# Designing a minibinder against a Massilia timonae response regulator domain

This site posed a problem of mixed chemistry: positively charged arginines on the target's helices lay beside leucine, valine and isoleucine side chains on its strands. A binder had to accommodate both charge and exposed hydrocarbon on one face.

The target was a response regulatory domain-containing protein from Massilia timonae: MRALILLVEEDRLTRASICDMLKSLDYRVLGVSTFARALRLMLTNGIGFDALILSVKGGWDGDPAYAAEAKAAQPEIKVIIASSLADRGQNASLVDAYVPKPFILESVGEALIKVLRHTCRQG

The starting design was an 86-residue helical minibinder: SDLIDRIFNKQLWPIGAEIVEEAGPNLKQEALDYLDEKIQEVEIKEDPGADKKIKKIKDIIEFVKNSSAEEVKKYILKEAKKALAN

Computed backbone of the complex, before any changes:
């Protein structure tokens, strides 16, 4: 089964564009405007996500709260932060990868391959 | 499932009475974002009857697009009132 990606991006047109990009890479994708909406979906029975892509406004401040909440809701989920700042890395152990903005197909695809290759048995 | 049935019966809009009371340009956009989310949810779950549910949600989207903010507000208040009666 193709991997299912949960995308958080508040701008509707940007969200649609990234969803199309992910589908072109042969992923299933569900795009929402806020983390609160994403968390509700992660807590709802019947939908398991392989990765969460959080598109953060401005720079990533290193706060692990969203990643921690996502992994508490779905322990196997991989968390990707998309931001314009360099990796704050050493203290963000719950974040599995960083993608620079603006989004381009190659960068997003490489990040997803990297974080998801440890789940190759999921089909 | 209970959630999908409630979407079809229009009883579970997370847009509360407070959002409706602040009716303005953002009400329609918030409703459209919610409805788009629900279509994607139904598509991903692939439950039996998914195409009927999507059609119903698309009809609501067309109503929202073709209506004034006041008409959308009236519709949401009517649905919220039904939900409170339960």

Nothing was tested at the bench, so all structures and effects on binding described here came from computation. A script chose the swaps, all in the binder, and each mutant was built on and compared with the running best.

## The face of helix 2 and its surroundings

The first mutant combined E30D and K45L. Binder Glu30 had only grazed target Arg37, and binder Lys45 had rested on target Ile47. Predicted binding was essentially unchanged, and the starting design stayed the running best. Asp30 and Leu45 made the same contacts, suggesting that lysine's hydrocarbon stem had already supplied what leucine offered.

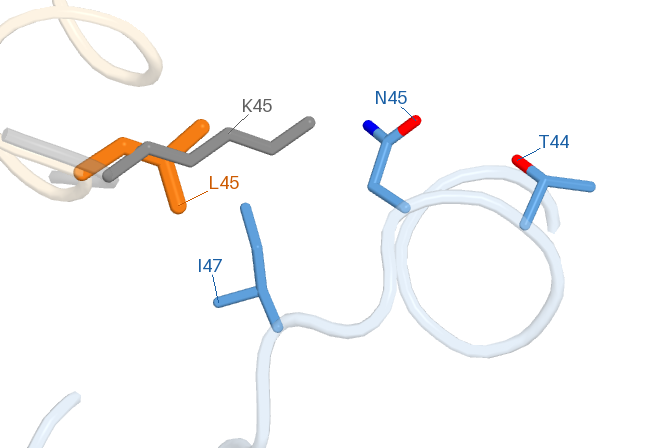
K45L beside target Thr44, Asn45 and Ile47, with the old side chain gray, the new one orange and target residues blue. The close-ups each come from a single predicted structure, whose polar contacts are dashed; the text counts only contacts that most of the models share.

E37Y replaced binder Glu37, which had packed against target Val32 and formed salt bridges with target Arg37 and Arg40. The swap was predicted to be neutral and was not kept. Tyr37 lay against target Leu30, Val32 and Leu41 in a shifted pose. Binder Glu43 and Glu46 now paired with target Lys23 and Arg2, and binder Ile44 reached target Arg28, while binder Glu41 and Lys45 lost their packing. The gains apparently offset the losses.

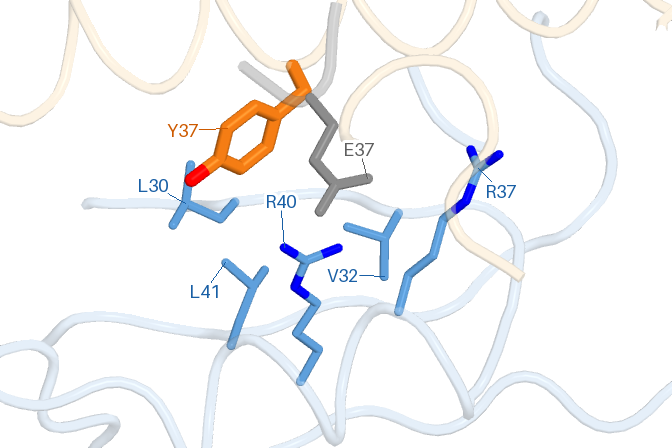
E37Y among target Leu30, Val32, Arg37, Arg40 and Leu41.

Binder Gln40, which leaned on target Leu30 and hydrogen-bonded to the backbone of target Gly31, was changed by Q40W. The predicted effect was negative, and the swap was dropped. The mutant could not be placed reliably on the target. A rigid indole probably could not reproduce the amide's fit against the strand.

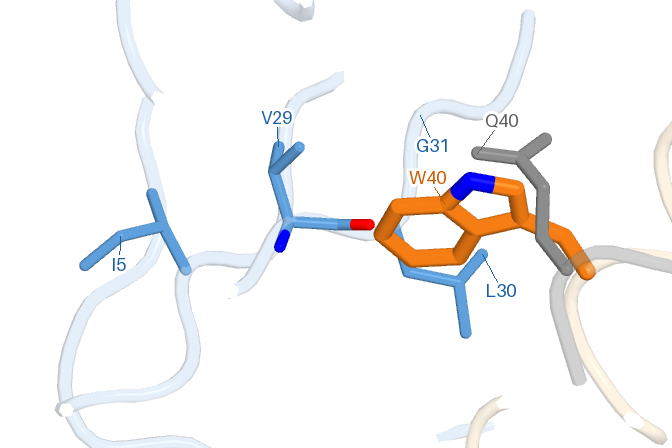
Q40W laid onto the earlier design's pose, with target Ile5, Val29, Leu30 and Gly31.

E30Q removed the charge from binder Glu30, at the fringe of target Arg37. This mutant ranked about level with the running best and was set aside. Gln30 held no lasting contact, while binder Glu37 gained packing on target Arg37. The peripheral charge seemed to matter little.

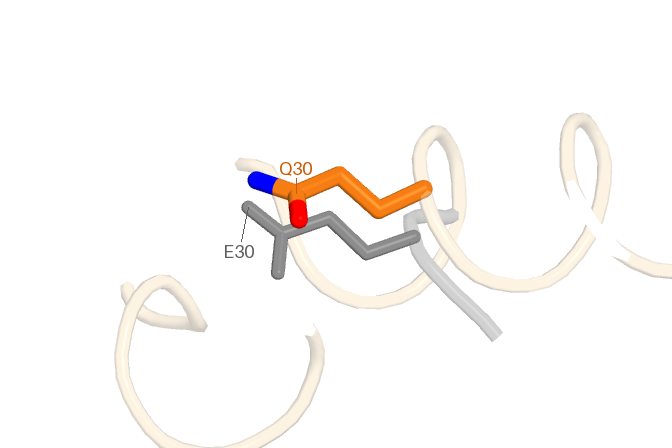
E30Q, with no target residue near enough to draw.

Q29W put a large ring at binder Gln29, which had brushed target Arg12. Predicted binding stayed about the same, so the swap was not adopted. Trp29 packed against Arg12, and binder Ile44 picked up target Ile47. Aromatic rings often pair well with arginine, but the added contact brought no evident benefit.

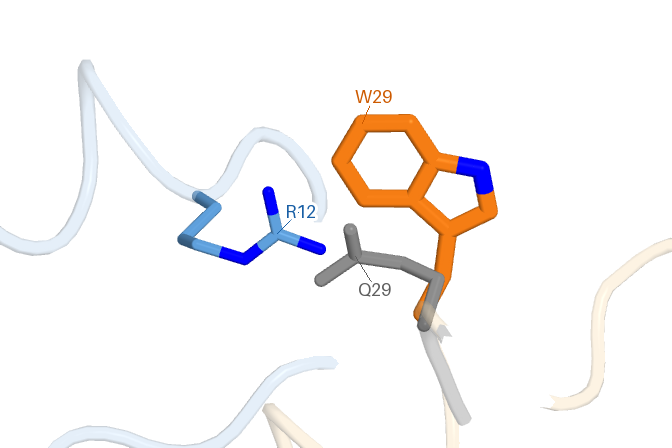
Q29W next to target Arg12.

L3H and K38R altered binder Leu3 in helix 1 and Lys38 in helix 2, neither in steady contact with the target. The pair was predicted to be neutral and was left behind. Neither new residue engaged the target, which probably explained the result. Binder Glu37 gained packing on target Arg37, while binder Glu41 lost it on target Leu41.

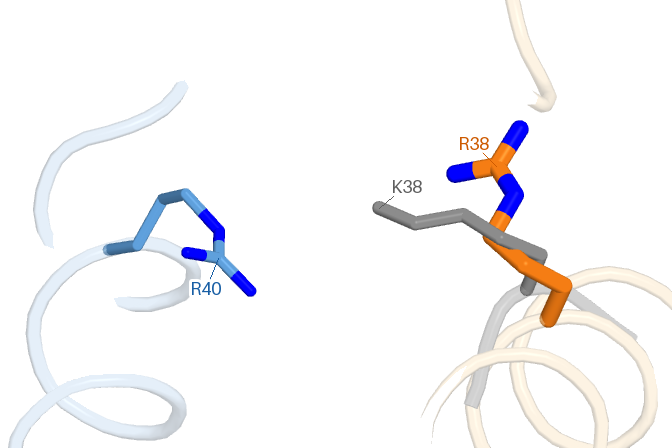
K38R near target Arg40.

## The middle of helix 2

Y34R and D36F came together. Binder Tyr34 had skimmed target Arg37, and binder Asp36 had formed a salt bridge with target Arg12. The pair was predicted to be deleterious and was discarded. No dependable pose emerged. Adding a positive charge and removing a negative one could each be costly opposite arginines, but their effects were not separated.

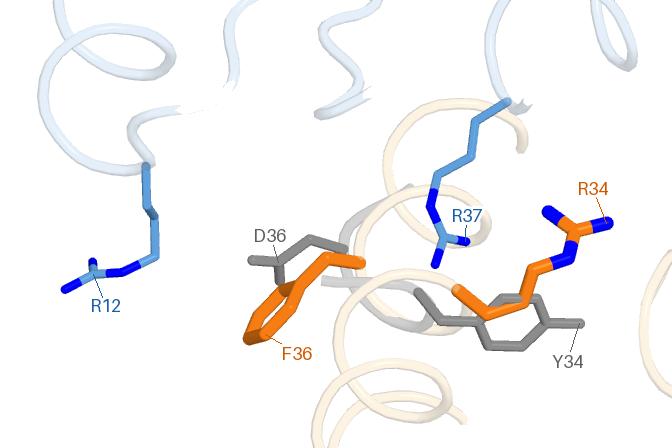
Y34R and D36F with target Arg12 and Arg37.

E37W returned to binder Glu37, the partner of target Val32, Arg37 and Arg40. Predicted binding was reduced, and glutamate stayed. The complex had no well-defined arrangement. Tyrosine had been tolerated without the charge, so the larger tryptophan may have been unable to find similar compensating contacts.

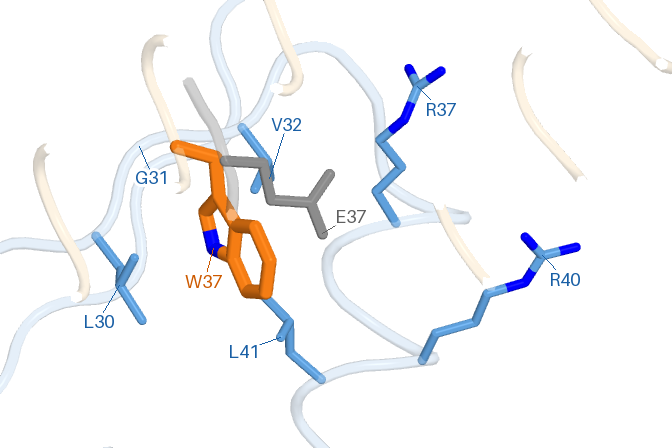
E37W among target Leu30, Gly31, Val32, Arg37, Arg40 and Leu41.

E37D and Q40N each removed one methylene, from binder Glu37 at target Val32, Arg37 and Arg40, and from binder Gln40 at target Leu30 and Gly31. The mutant ranked worse and was not pursued. Its placement was uncertain. Charge and amide were both preserved, suggesting that reach mattered at one or both positions.

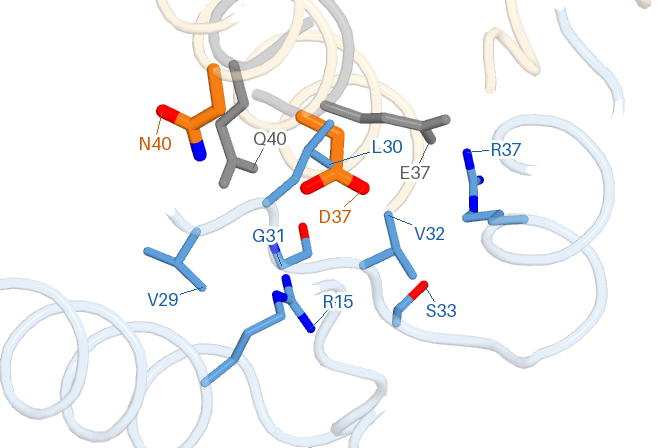
E37D and Q40N laid onto the earlier design's pose, with target Arg15, Val29, Leu30, Gly31, Val32, Ser33 and Arg37.

## The end of helix 2 and the target's strands

W13Y changed binder Trp13, which had no stable target contact, and I44L changed binder Ile44, which sat on target Leu4. Together they were predicted to boost binding, and this mutant became the running best. Tyr13 stayed off the target, whereas Leu44 spread over target Leu4, Arg28 and Leu30. Binder Asp33 gained packing on target Ser33, although binder Glu41 and Lys45 lost theirs. Leucine, branching farther from the backbone, may have fitted the strands better, but neither swap was tried alone.

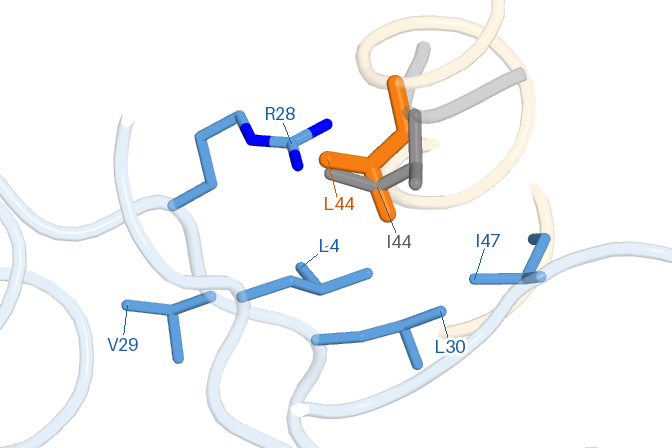
I44L with target Leu4, Arg28, Val29, Leu30 and Ile47.

E41I followed at binder Glu41, by then only lightly touching target Leu30 and Leu41. The predicted effect was positive, and Ile41 was carried forward. It touched the same leucines just as lightly, so the contacts did not explain the gain. Removing a charge beside a hydrophobic patch may have helped.

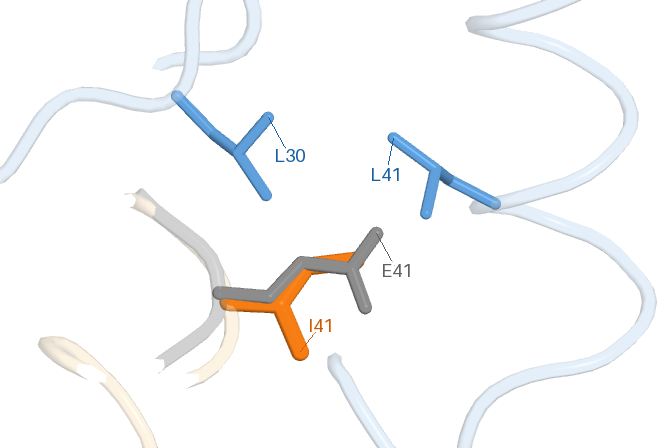
E41I facing target Leu30 and Leu41.

## Binder position 33 and the target's arginines

Binder Asp33 formed a salt bridge with target Arg15 and a hydrogen bond with target Ser33, and D33Q made it longer and uncharged. Predicted binding was sharply reduced, so aspartate was retained. The mutant found no convincing pose, which suggested that the site needed the charge, the short side chain or both.

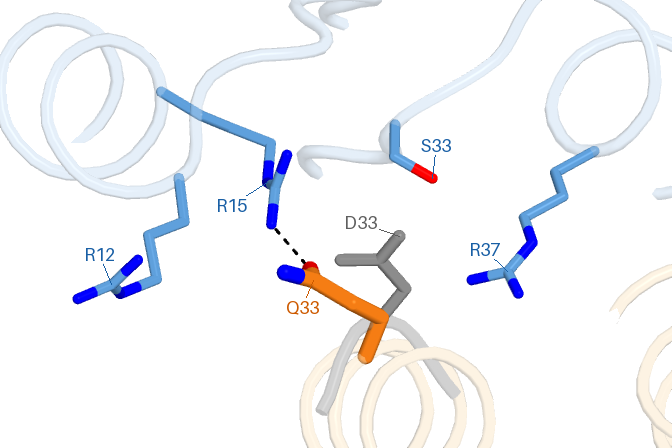
D33Q with target Arg12, Arg15, Ser33 and Arg37.

D33E lengthened the same partner of target Arg15 and Ser33, while E37L replaced binder Glu37, then touching target Val32, Leu41, Arg37 and Arg40. This mutant ranked far worse and was rejected. Its binding mode was unresolved. Disturbing two acidic anchors at once probably left the arginines poorly matched.

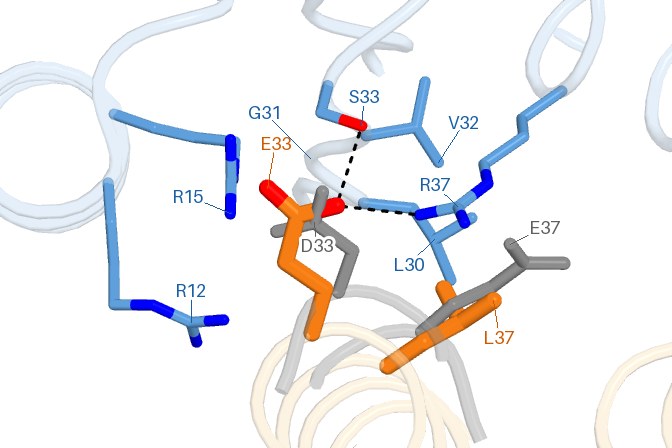
E37L and D33E with target Arg12, Arg15, Leu30, Gly31, Val32, Ser33 and Arg37.

Another mutant joined S1R, D33E and K65E. Binder Ser1 had grazed target Arg37, Asp33 had held target Arg15 and Ser33, and Lys65 had sat near the like-charged target Arg12. The combination was predicted to diminish binding and was not kept. Arg1 and Glu65 made no steady contacts. Glu33 kept the Ser33 hydrogen bond but paired with Arg37 instead of Arg15, and binder Asp36 lost its bridge to Arg12. The longer acid may have upset the charge network, though it was not tested alone.

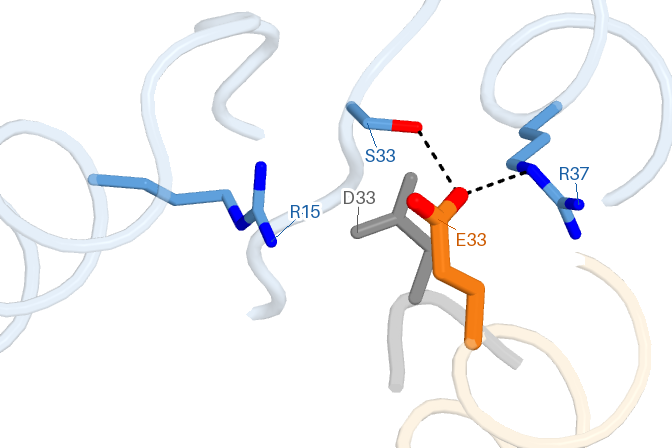
D33E with target Arg15, Ser33 and Arg37.

## The helices around helix 2

K53N, I60L and K65T all fell in binder helix 3. Lys53 and Ile60 had no regular target partner, while Lys65 lay close to target Arg12. Predicted binding was improved, and all three entered the running best. None of the new residues contacted the target steadily. Relief of repulsion at position 65 was plausible but unproven, since K65E had also removed that charge in a mutant that ranked worse, albeit alongside D33E and S1R.

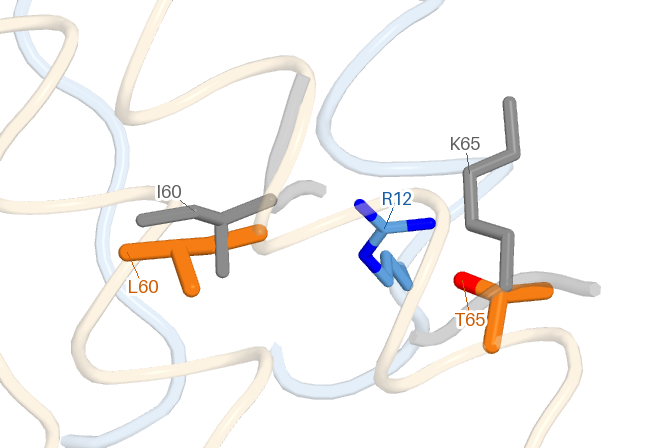
K65T and I60L, with target Arg12.

G16F and L84K changed binder Gly16 in helix 1 and Leu84 in helix 4, both without persistent target contacts. The pair was predicted to be beneficial and joined the running best. Phe16 and Lys84 also stayed off the target, so interface contacts offered no explanation. Replacing a flexible glycine might have steadied the binder's own fold.

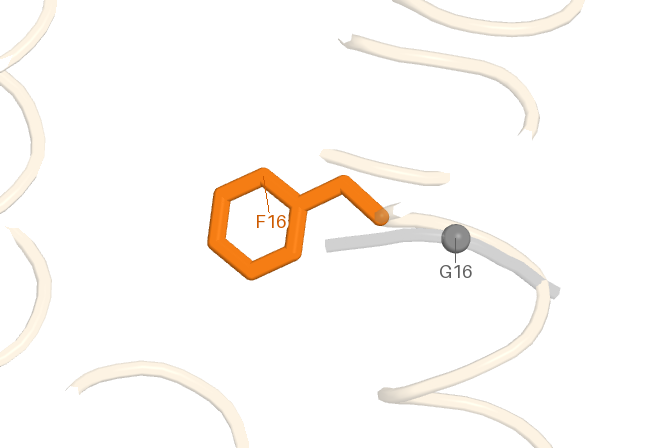
G16F, with no target residue within drawing range.

## Binder positions 36 and 40

D36S and Q40T introduced small hydroxyl-bearing side chains. Binder Asp36 had bridged target Arg12 and Arg15, while binder Gln40 had packed on target Leu30 and Gly31 and hydrogen-bonded to the latter's backbone. The predicted effect was strongly negative, and neither swap was kept. No trustworthy pose remained. Serine lacked the charge and threonine the reach, and either loss could have contributed.

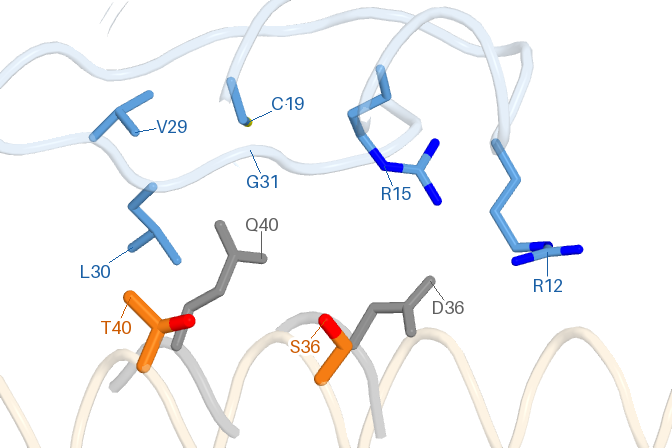
Q40T and D36S with target Arg12, Arg15, Cys19, Val29, Leu30 and Gly31.

## What this target wants

The overall best design carried W13Y, G16F, E41I, I44L, K53N, I60L, K65T and L84K. It ranked far better than the start, with a confidently predicted interface.

Its sequence was: SDLIDRIFNKQLYPIFAEIVEEAGPNLKQEALDYLDEKIQIVELKEDPGADKNIKKIKDLIEFVTNSSAEEVKKYILKEAKKAKAN

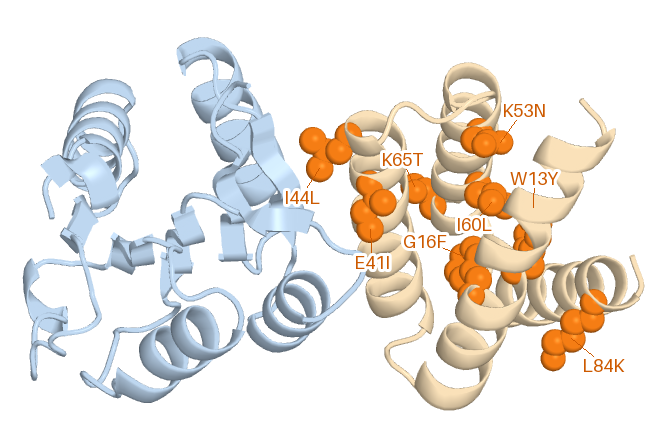
The final complex, with the target pale blue, the binder pale orange and side chains that differ from the start as orange spheres.

The predictions favored three acids on binder helix 2: Asp33 for target Arg15 and Ser33, Asp36 for target Arg12 and Arg15, and Glu37 for target Arg37 and Arg40. Tyrosine was tolerated at binder position 37, but with a shifted pose. Along the strands, they favored binder Gln40 reaching the backbone of target Gly31, nonpolar Ile41 near target Leu30 and Leu41, and Leu44 across target Leu4, Arg28 and Leu30. At the margins, binder Glu30 paired with target Arg37, Leu32 packed on target Arg12 and Lys45 on target Ile47, although positions 30 and 45 had earlier accepted substitutes.

The predictions argued against tryptophan at binder positions 37 and 40 and glutamine at 33. On evidence from combined swaps, they also disfavored lengthening Asp33, shortening Glu37 or Gln40, removing the charge of Asp36, and leaving a lysine beside target Arg12.